# Editing a nanobody against a Dabb family protein

The target is a Dabb family protein from Bacteroidota.

Target sequence: MVIFNLPYQEGSVEARTFLEDGTRILTAIPVVRNFQAFKQVSKKNDFQYGFSMVFANQDDYDIYNQHPDHVAFVQERWLKEVTDFLEIDLNRHH

Starting nanobody, numbered sequentially along the chain: QVQLQESGGGLVQAGGSLRLSCAASGRTGSLYSIGWFRQAPGKEREFVAAIDWFIVGTNYADSVKGRFTISRDNAKNTVYLQMNSLKPEDTAVYYCAATNKLLTLERVKYWGQGTQVTVSS

Predicted structure:
């Protein structure tokens, strides 16, 4: 999971386009499961949005991380548009 | 906040090798890249190498390509700089650096304390 900010006004075309493009590109990567985009709504932090996805194991996460489409999305969109982020990686407690 | 701790500097003869380490601690999930700058006496800090923390990728200054290799150990939150075929011109204080962007001098958010590398002829 990653929570992040964009430089665009909330609800703008630019913000919606980024979220839709991220969803389309990252969902198409075969090892990515249950991709979801969110508004972050807690008043206890300043992040605006979140992407969530699930991997079967660490090897699948490593495949995702190296995948050309993920790398391209980060280089061409993420680095240019995302102003701040925090990656949060979780395992099931039980 | 992120803390960076360098180690592995020292004195080596030209043609020799050293490996620098940078241990990262704190909120490292906010980092995009970690890497190395160096500063020779009387010079500005200059970029040496970077490894992407968020994705996979490496980048090198032209002066070190083919001689230096940057790598990471995710289990230890540690970045390594393997320096081979060292030259007297590589003599400098080497600084670990980290940021939430592409690693450039202007975009560095966190600096280590520096480690001295001295290459004798």
């Amino acid at each position: 999971m990653v929570i992040f900010n964009l430089p665009y006004q909330e609800g703008s075309v630019e913000a919606r386009t980024f979220l839709e493009d991220g969803t389309r590109i990252l969902t198409a990567i075969p090892v990515v499961r249950n991709f979801q985009a969110f508004k972050q709504v807690s008043k206890k932090n300043d992040f605006q949005y979140g992407f969530s996805m699930v991997f079967a194991n660490q090897d699948d996460y490593d495949i995702y991380n190296q995948h050309p489409d993920h790398v391209a999305f980060v280089q061409e969109r993420w680095l240019k548009e995302v102003t701040d982020f925090l990656e949060i990686d979780l395992n099931r407690h039980h | 906040q992120v803390q960076l701790q360098e180690s592995g500097g020292g004195l080596v003869q030209a043609g020799g090798s050293l490996r620098l380490s940078c241990a990262a601690s704190g909120r490292t999930g906010s980092l995009y890249s970690i890497g190395w700058f160096r500063q020779a006496p009387g010079k500005e800090r200059e970029f040496v190498a970077a490894i992407d923390w968020f994705i996979v990728g490496t980048n090198y200054a032209d002066s070190v390509k083919g001689r230096f290799t940057i790598s990471r150990d995710n289990a230890k939150n540690t970045v390594y700089l393997q320096m081979n075929s060292l030259k007297p011109e590589d003599t400098a204080v080497y600084y670990c650096a980290a940021t939430n962007k592409l690693l450039t001098l202007e975009r560095v958010k966190y600096w280590g304390q520096g480690t001295q590398v001295t290459v004798s002829s």

All structures and binding effects described here are computed predictions, not measurements.

## Variant 1: S30N

Binder residue S30, in the CDR1 loop, lightly touches target F85 and L86. Replacing it with asparagine gives a poorer predicted binder than the starting design, which remains the parent. The variant cannot be placed reliably on the target, so its contacts are unknown. The amide may need more room than serine's small hydroxyl.

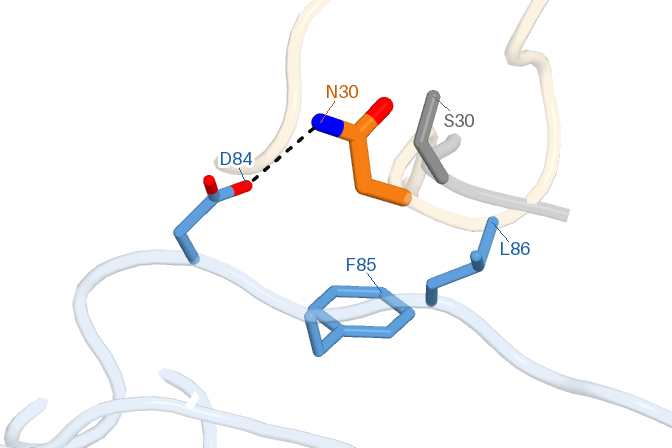
S30N is shown near target D84, F85 and L86, with the old side chain in gray, the new one in orange and target residues in blue. The close-ups each come from a single predicted structure, whose polar contacts are dashed; some don't hold up in repeat predictions, and the text doesn't count them.

## Variant 2: S30N and F54I

S30N is now paired with an edit in CDR2, where binder F54 rests against target V74, W78, F85 and E87. Computed binding goes down relative to the parent, and no dependable model of the complex emerges. Since S30N is unfavorable alone, the loss cannot be assigned to the shorter, branched isoleucine.

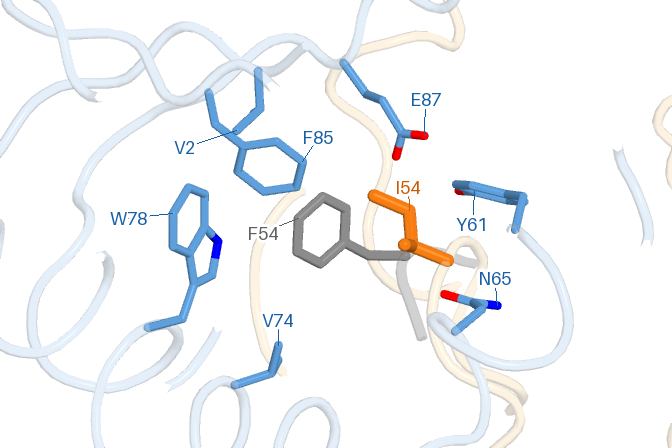
F54I is shown among target V74, W78, F85 and E87, with the variant laid onto the parent's pose.

## Variant 3: R27L

Binder R27, in CDR1, only grazes target L86. With leucine in its place, the nanobody is expected to be a weaker binder. Pairing two leucines might seem attractive, but the variant's position is too uncertain to show whether they meet. The parent's slight contact does not explain the loss.

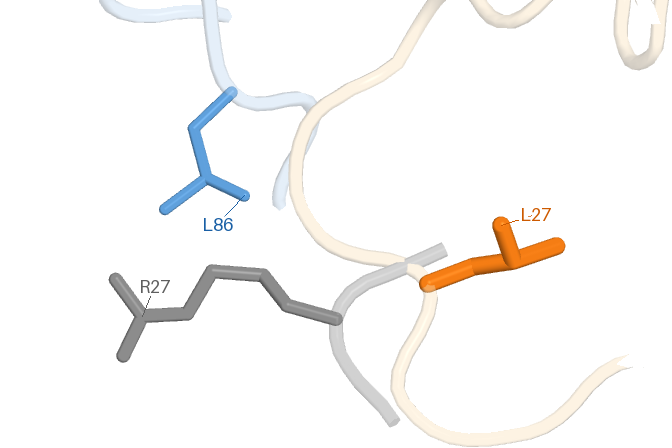
R27L is shown near target L86, with the variant superimposed on the parent's pose.

## Variant 4: R27E

The same binder arginine beside target L86 becomes glutamate, reversing its charge. This edit is predicted to destabilize the complex and yields no trustworthy geometry. Both R27L and R27E remove a positive charge, but arginine has no modelled salt bridge, so an electrostatic explanation is speculative.

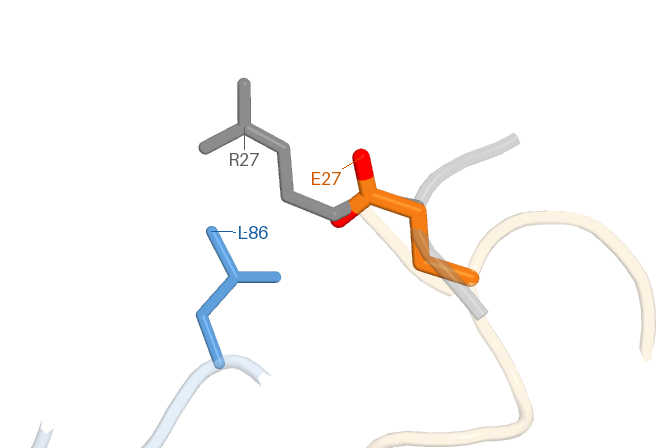
R27E is shown beside target L86.

## Variant 5: F54M and V56D

Two CDR2 residues change together. Binder F54 lies against target V74, W78, F85 and E87, while binder V56 meets target N65 and Q66. The variant is a better predicted binder and becomes the parent.

M54 keeps the three hydrophobic partners and loses contact with target E87, and D56 only brushes target Q66. Flexible methionine may fit the patch more comfortably than a rigid ring, or aspartate may suit the polar surroundings better than valine. Neither edit is tested alone.

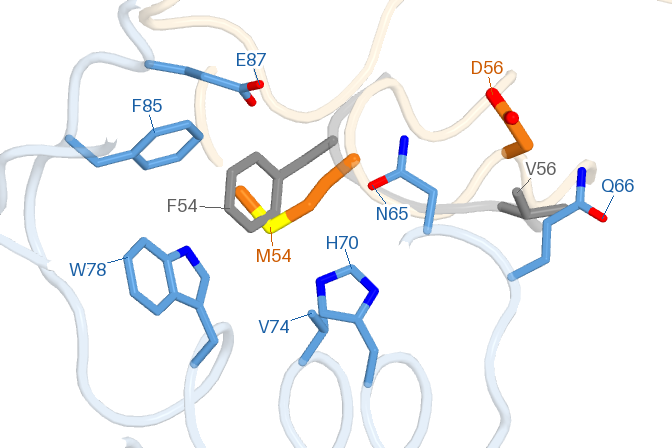
F54M and V56D are shown with target N65, Q66, V74, W78, F85 and E87.

## Variant 6: S30Y and L102I

Binder S30, at the edge of target F85 and L86, becomes tyrosine. Binder L102, a CDR3 residue packed against target L79, becomes isoleucine. Computed binding goes down sharply, leaving no reliable view of the new contacts. Tyrosine could crowd the target strand, or isoleucine's branch near the backbone could spoil the fit against L79.

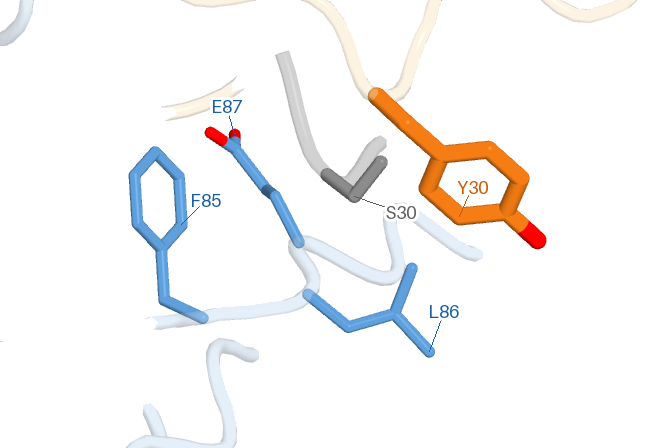
S30Y is shown alongside target F85, L86 and E87.

## Variant 7: S30A and M54L

These edits remove the hydroxyl of binder S30, near target F85 and L86, and put leucine where binder M54 contacts target V74, W78 and F85. The result is expected to be a weaker binder than the parent, and its placement is uncertain. Alanine is unlikely to crowd anything, so either serine's hydroxyl matters or branched leucine fits less well than methionine, or perhaps both.

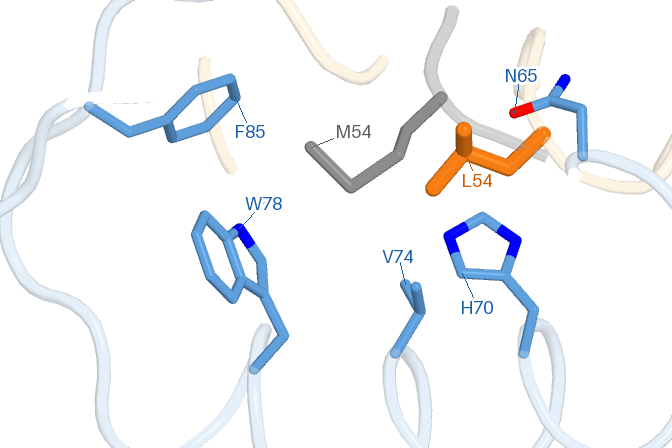
M54L is shown with target N65, H70, V74, W78 and F85.

## Variant 8: I55V and N100V

Binder I55, in CDR2, sits against target V71, V74 and Q75, while binder N100, in CDR3, skims target T83, D84 and F85. Changing both to valine is predicted to destabilize the complex greatly. No convincing arrangement is found. Trimming I55 may weaken packing on the target helix, and N100V removes an amide that could hydrogen-bond to the strand.

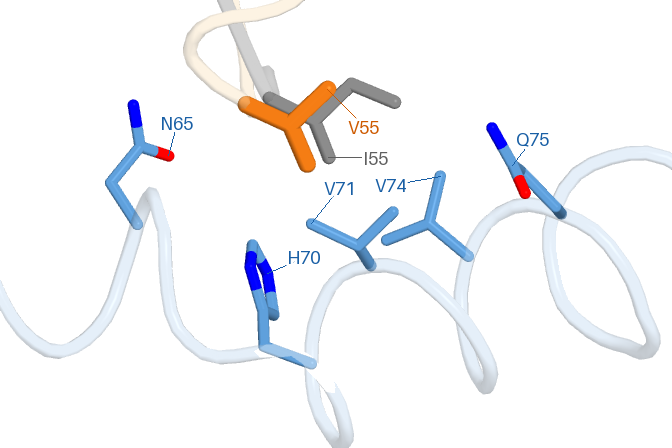
I55V is shown facing target V71, V74 and Q75.

## Variant 9: W53S and T58L

Neither W53 nor T58, both in the binder's CDR2, makes a consistent contact with the target. With serine and leucine in their respective places, computed binding goes up. Both edits join F54M and V56D in the new parent.

S53 lightly touches target N65, and L58 still has no stable partner. Nearby, binder D56 now packs against target Q66, although it also approaches the like-charged target D62. Removing the bulky tryptophan may let the loop settle differently, but the contacts do not establish which edit helps.

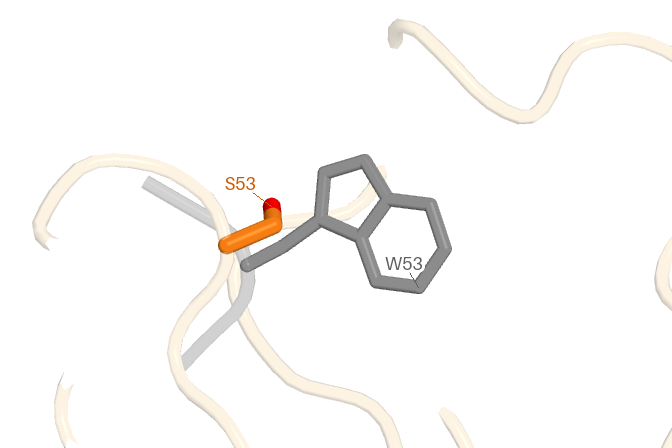
W53S is shown with no target residue close enough to be drawn.

## Variant 10: Y32W and K101M

Binder Y32, in CDR1, spans target V74, L79 and F85, and binder K101, in CDR3, hydrogen-bonds to the backbone of target V82. The double variant is a much poorer predicted binder, with no well-defined position on the target. Tryptophan may be too large for the space between helix and strand, while methionine lacks lysine's hydrogen-bonding amino group. Either could account for the loss.

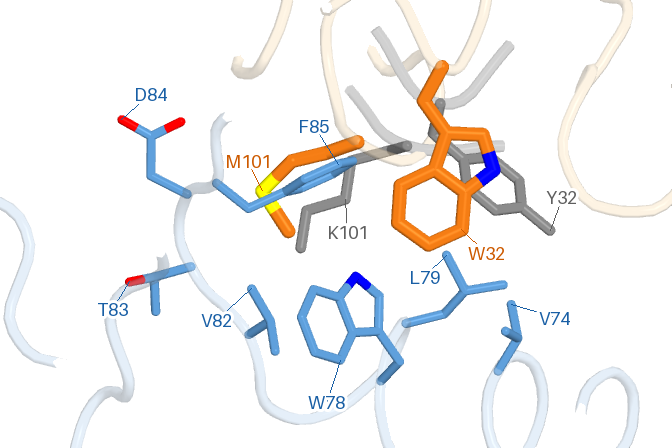
Y32W and K101M are shown with target V74, L79, V82 and F85.

## Variant 11: I55V

In the current parent, binder I55 contacts target V71 and V74. Valine shortens it by a single carbon, and computed binding goes down steeply.

V55 still reaches both target valines, so the identity of its partners does not explain the drop. Isoleucine probably fills the space against the helix more completely. This edit alone could also account for much of the loss in variant 8, although the parent differs.

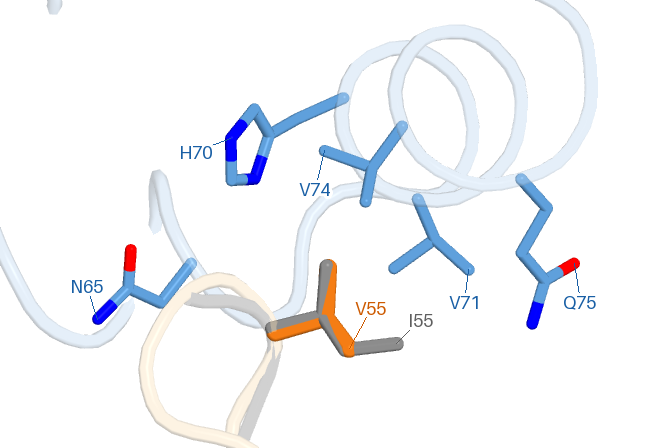
I55V is shown beside target H70, V71, V74 and Q75.

## Variant 12: S30H and Y32F

Histidine replaces binder S30, which brushes target F85 and L86. Phenylalanine replaces binder Y32, which lies against target V74, L79 and F85. This variant is expected to be a far weaker binder, and its contacts cannot be assigned with confidence. Every variant so far that replaces S30 loses ground, so histidine is a plausible cause, but tyrosine's missing hydroxyl may also matter.

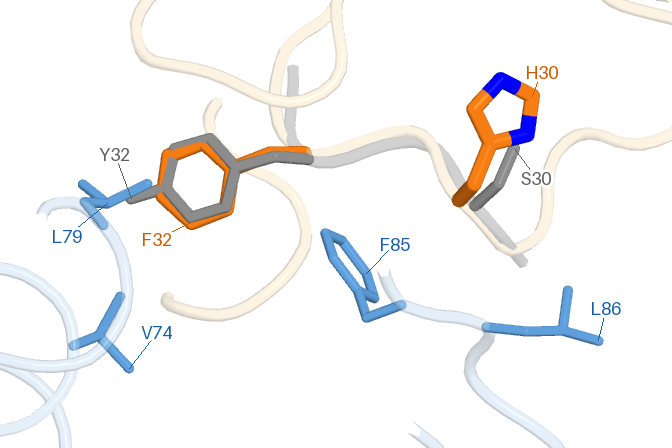
Y32F and S30H are shown with target V74, L79, F85 and L86.

## Variant 13: D52E

Binder D52, in CDR2, has no persistent target contact. Glutamate keeps its charge and adds a methylene group. The edit is predicted to stabilize the complex and is carried forward into the new parent.

E52 just reaches target L79. So marginal a contact hardly explains the gain, and the longer side chain may act indirectly by adjusting the loop.

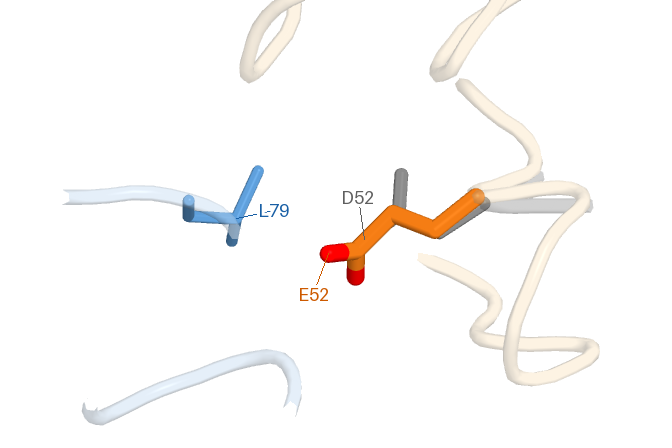
D52E is shown near target L79.

## Variant 14: R27G and G29N

In this parent, binder R27 packs against target L86, and binder G29, also in CDR1, forms a backbone-to-backbone hydrogen bond with target E87. With R27G and G29N together, computed binding is essentially unchanged, and the parent is retained.

G27 has no lasting contact. N29 preserves the backbone bond, adds another hydrogen bond to the E87 backbone, and lies against target L86 and E87. These gains may offset the loss of arginine.

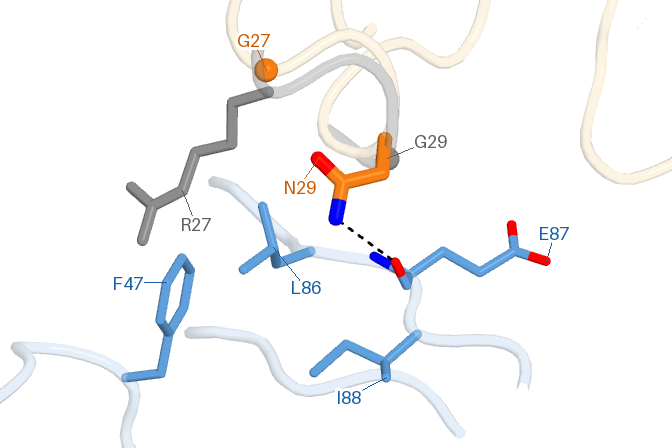
G29N and R27G are shown with target F47, L86, E87 and I88.

## Variant 15: R27L and I55V

Leucine replaces binder R27 against target L86, and valine replaces binder I55 against target V71 and V74. The combination is a far poorer predicted binder, for which no credible bound arrangement appears. Each edit is unfavorable alone in an earlier parent, and nothing suggests that one compensates for the other.

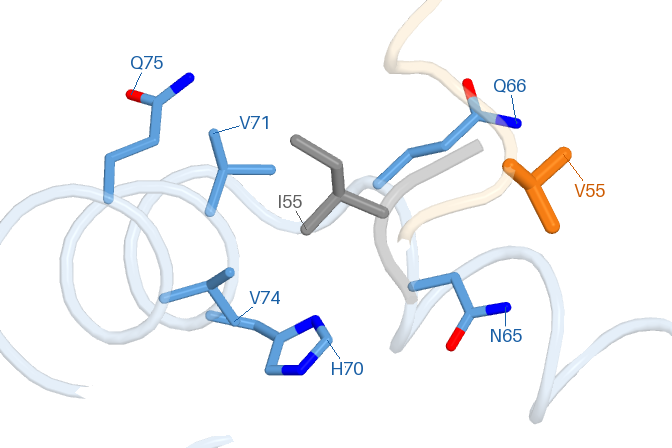
I55V is shown near target H70, V71 and V74, with the variant overlaid on the parent's pose.

## Variant 16: L31W and D56S

Binder L31, in CDR1, makes glancing contact with target F85. Binder D56 now hydrogen-bonds to target N65 and rests on target Q66, close to the negative charge of target D62. Introducing tryptophan at 31 and serine at 56 is predicted to destabilize the complex severely.

The new interface is unresolved. Serine should relieve any repulsion but may be too short to keep aspartate's contacts, and tryptophan may be too bulky.

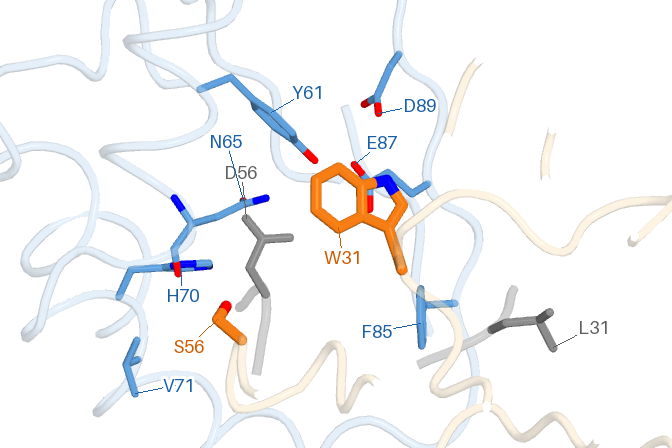
L31W and D56S are shown with target Y61, N65, H70, F85 and E87, with the variant laid onto the parent's pose.

## Variant 17: I55V and D56A

Binder I55, against target V71 and V74, is shortened along with its neighbor D56, which contacts target N65 and Q66 near D62. The variant is expected to be a much weaker binder, so the parent stands.

V55 retains both partners, whereas A56 makes no regular contact. Losing the hydrogen bond to target N65 may contribute, but I55V alone causes a large drop, so the cost of D56A remains unknown.

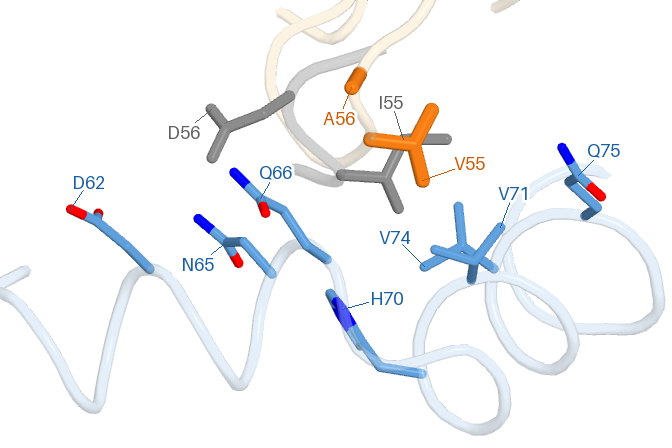
I55V and D56A are shown with target D62, N65, Q66, V71 and V74.

## The resulting design

The best design is variant 13, which carries D52E, W53S, F54M, V56D and T58L, all in CDR2. It is a far better predicted binder than the starting nanobody, and its interface is modelled with moderate confidence.

Final sequence: QVQLQESGGGLVQAGGSLRLSCAASGRTGSLYSIGWFRQAPGKEREFVAAIESMIDGLNYADSVKGRFTISRDNAKNTVYLQMNSLKPEDTAVYYCAATNKLLTLERVKYWGQGTQVTVSS

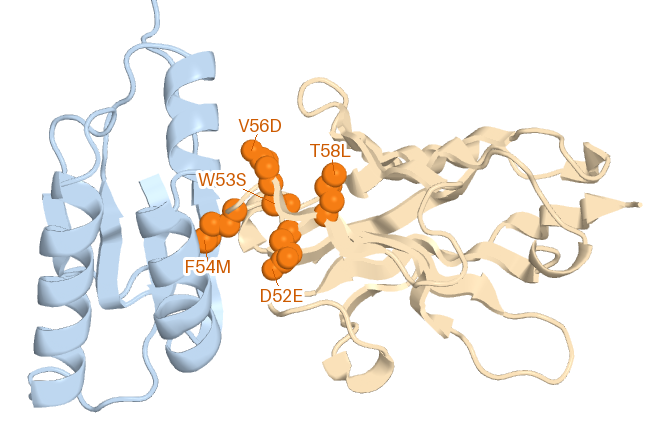
The whole final complex is shown with the target in pale blue, the binder in pale orange and side chains that differ from the start as orange spheres.

## What this target wants from a binder

The predictions favor hydrophobic coverage of target V71, V74, W78 and L79, in helical segments, and F85 on the adjoining strand. Binder Y32, M54, I55 and L102 supply it with an aromatic ring, a flexible nonpolar chain and branched aliphatic groups. The clearest preference is for isoleucine over valine at 55. Support for the other three comes from their contacts and from paired edits.

Around this patch, the favored design hydrogen-bonds to the target backbone, linking binder G29 to target E87, binder N100 to target T83, and binder K101 to target V82. Binder R27 covers target L86, and the polar binder D56 engages target N65 and Q66 despite the nearby like charge. The predictions also favor glutamate at binder position 52 and the S53 and L58 pair, although these have little or no direct contact.

The edits to avoid, by these predictions, are I55V, S30N, R27L and R27E, though glycine at 27 is tolerated alongside G29N. Serine is the safest choice at binder position 30, and tryptophan at 31 or 32 is suspect, although each is tested only with another edit.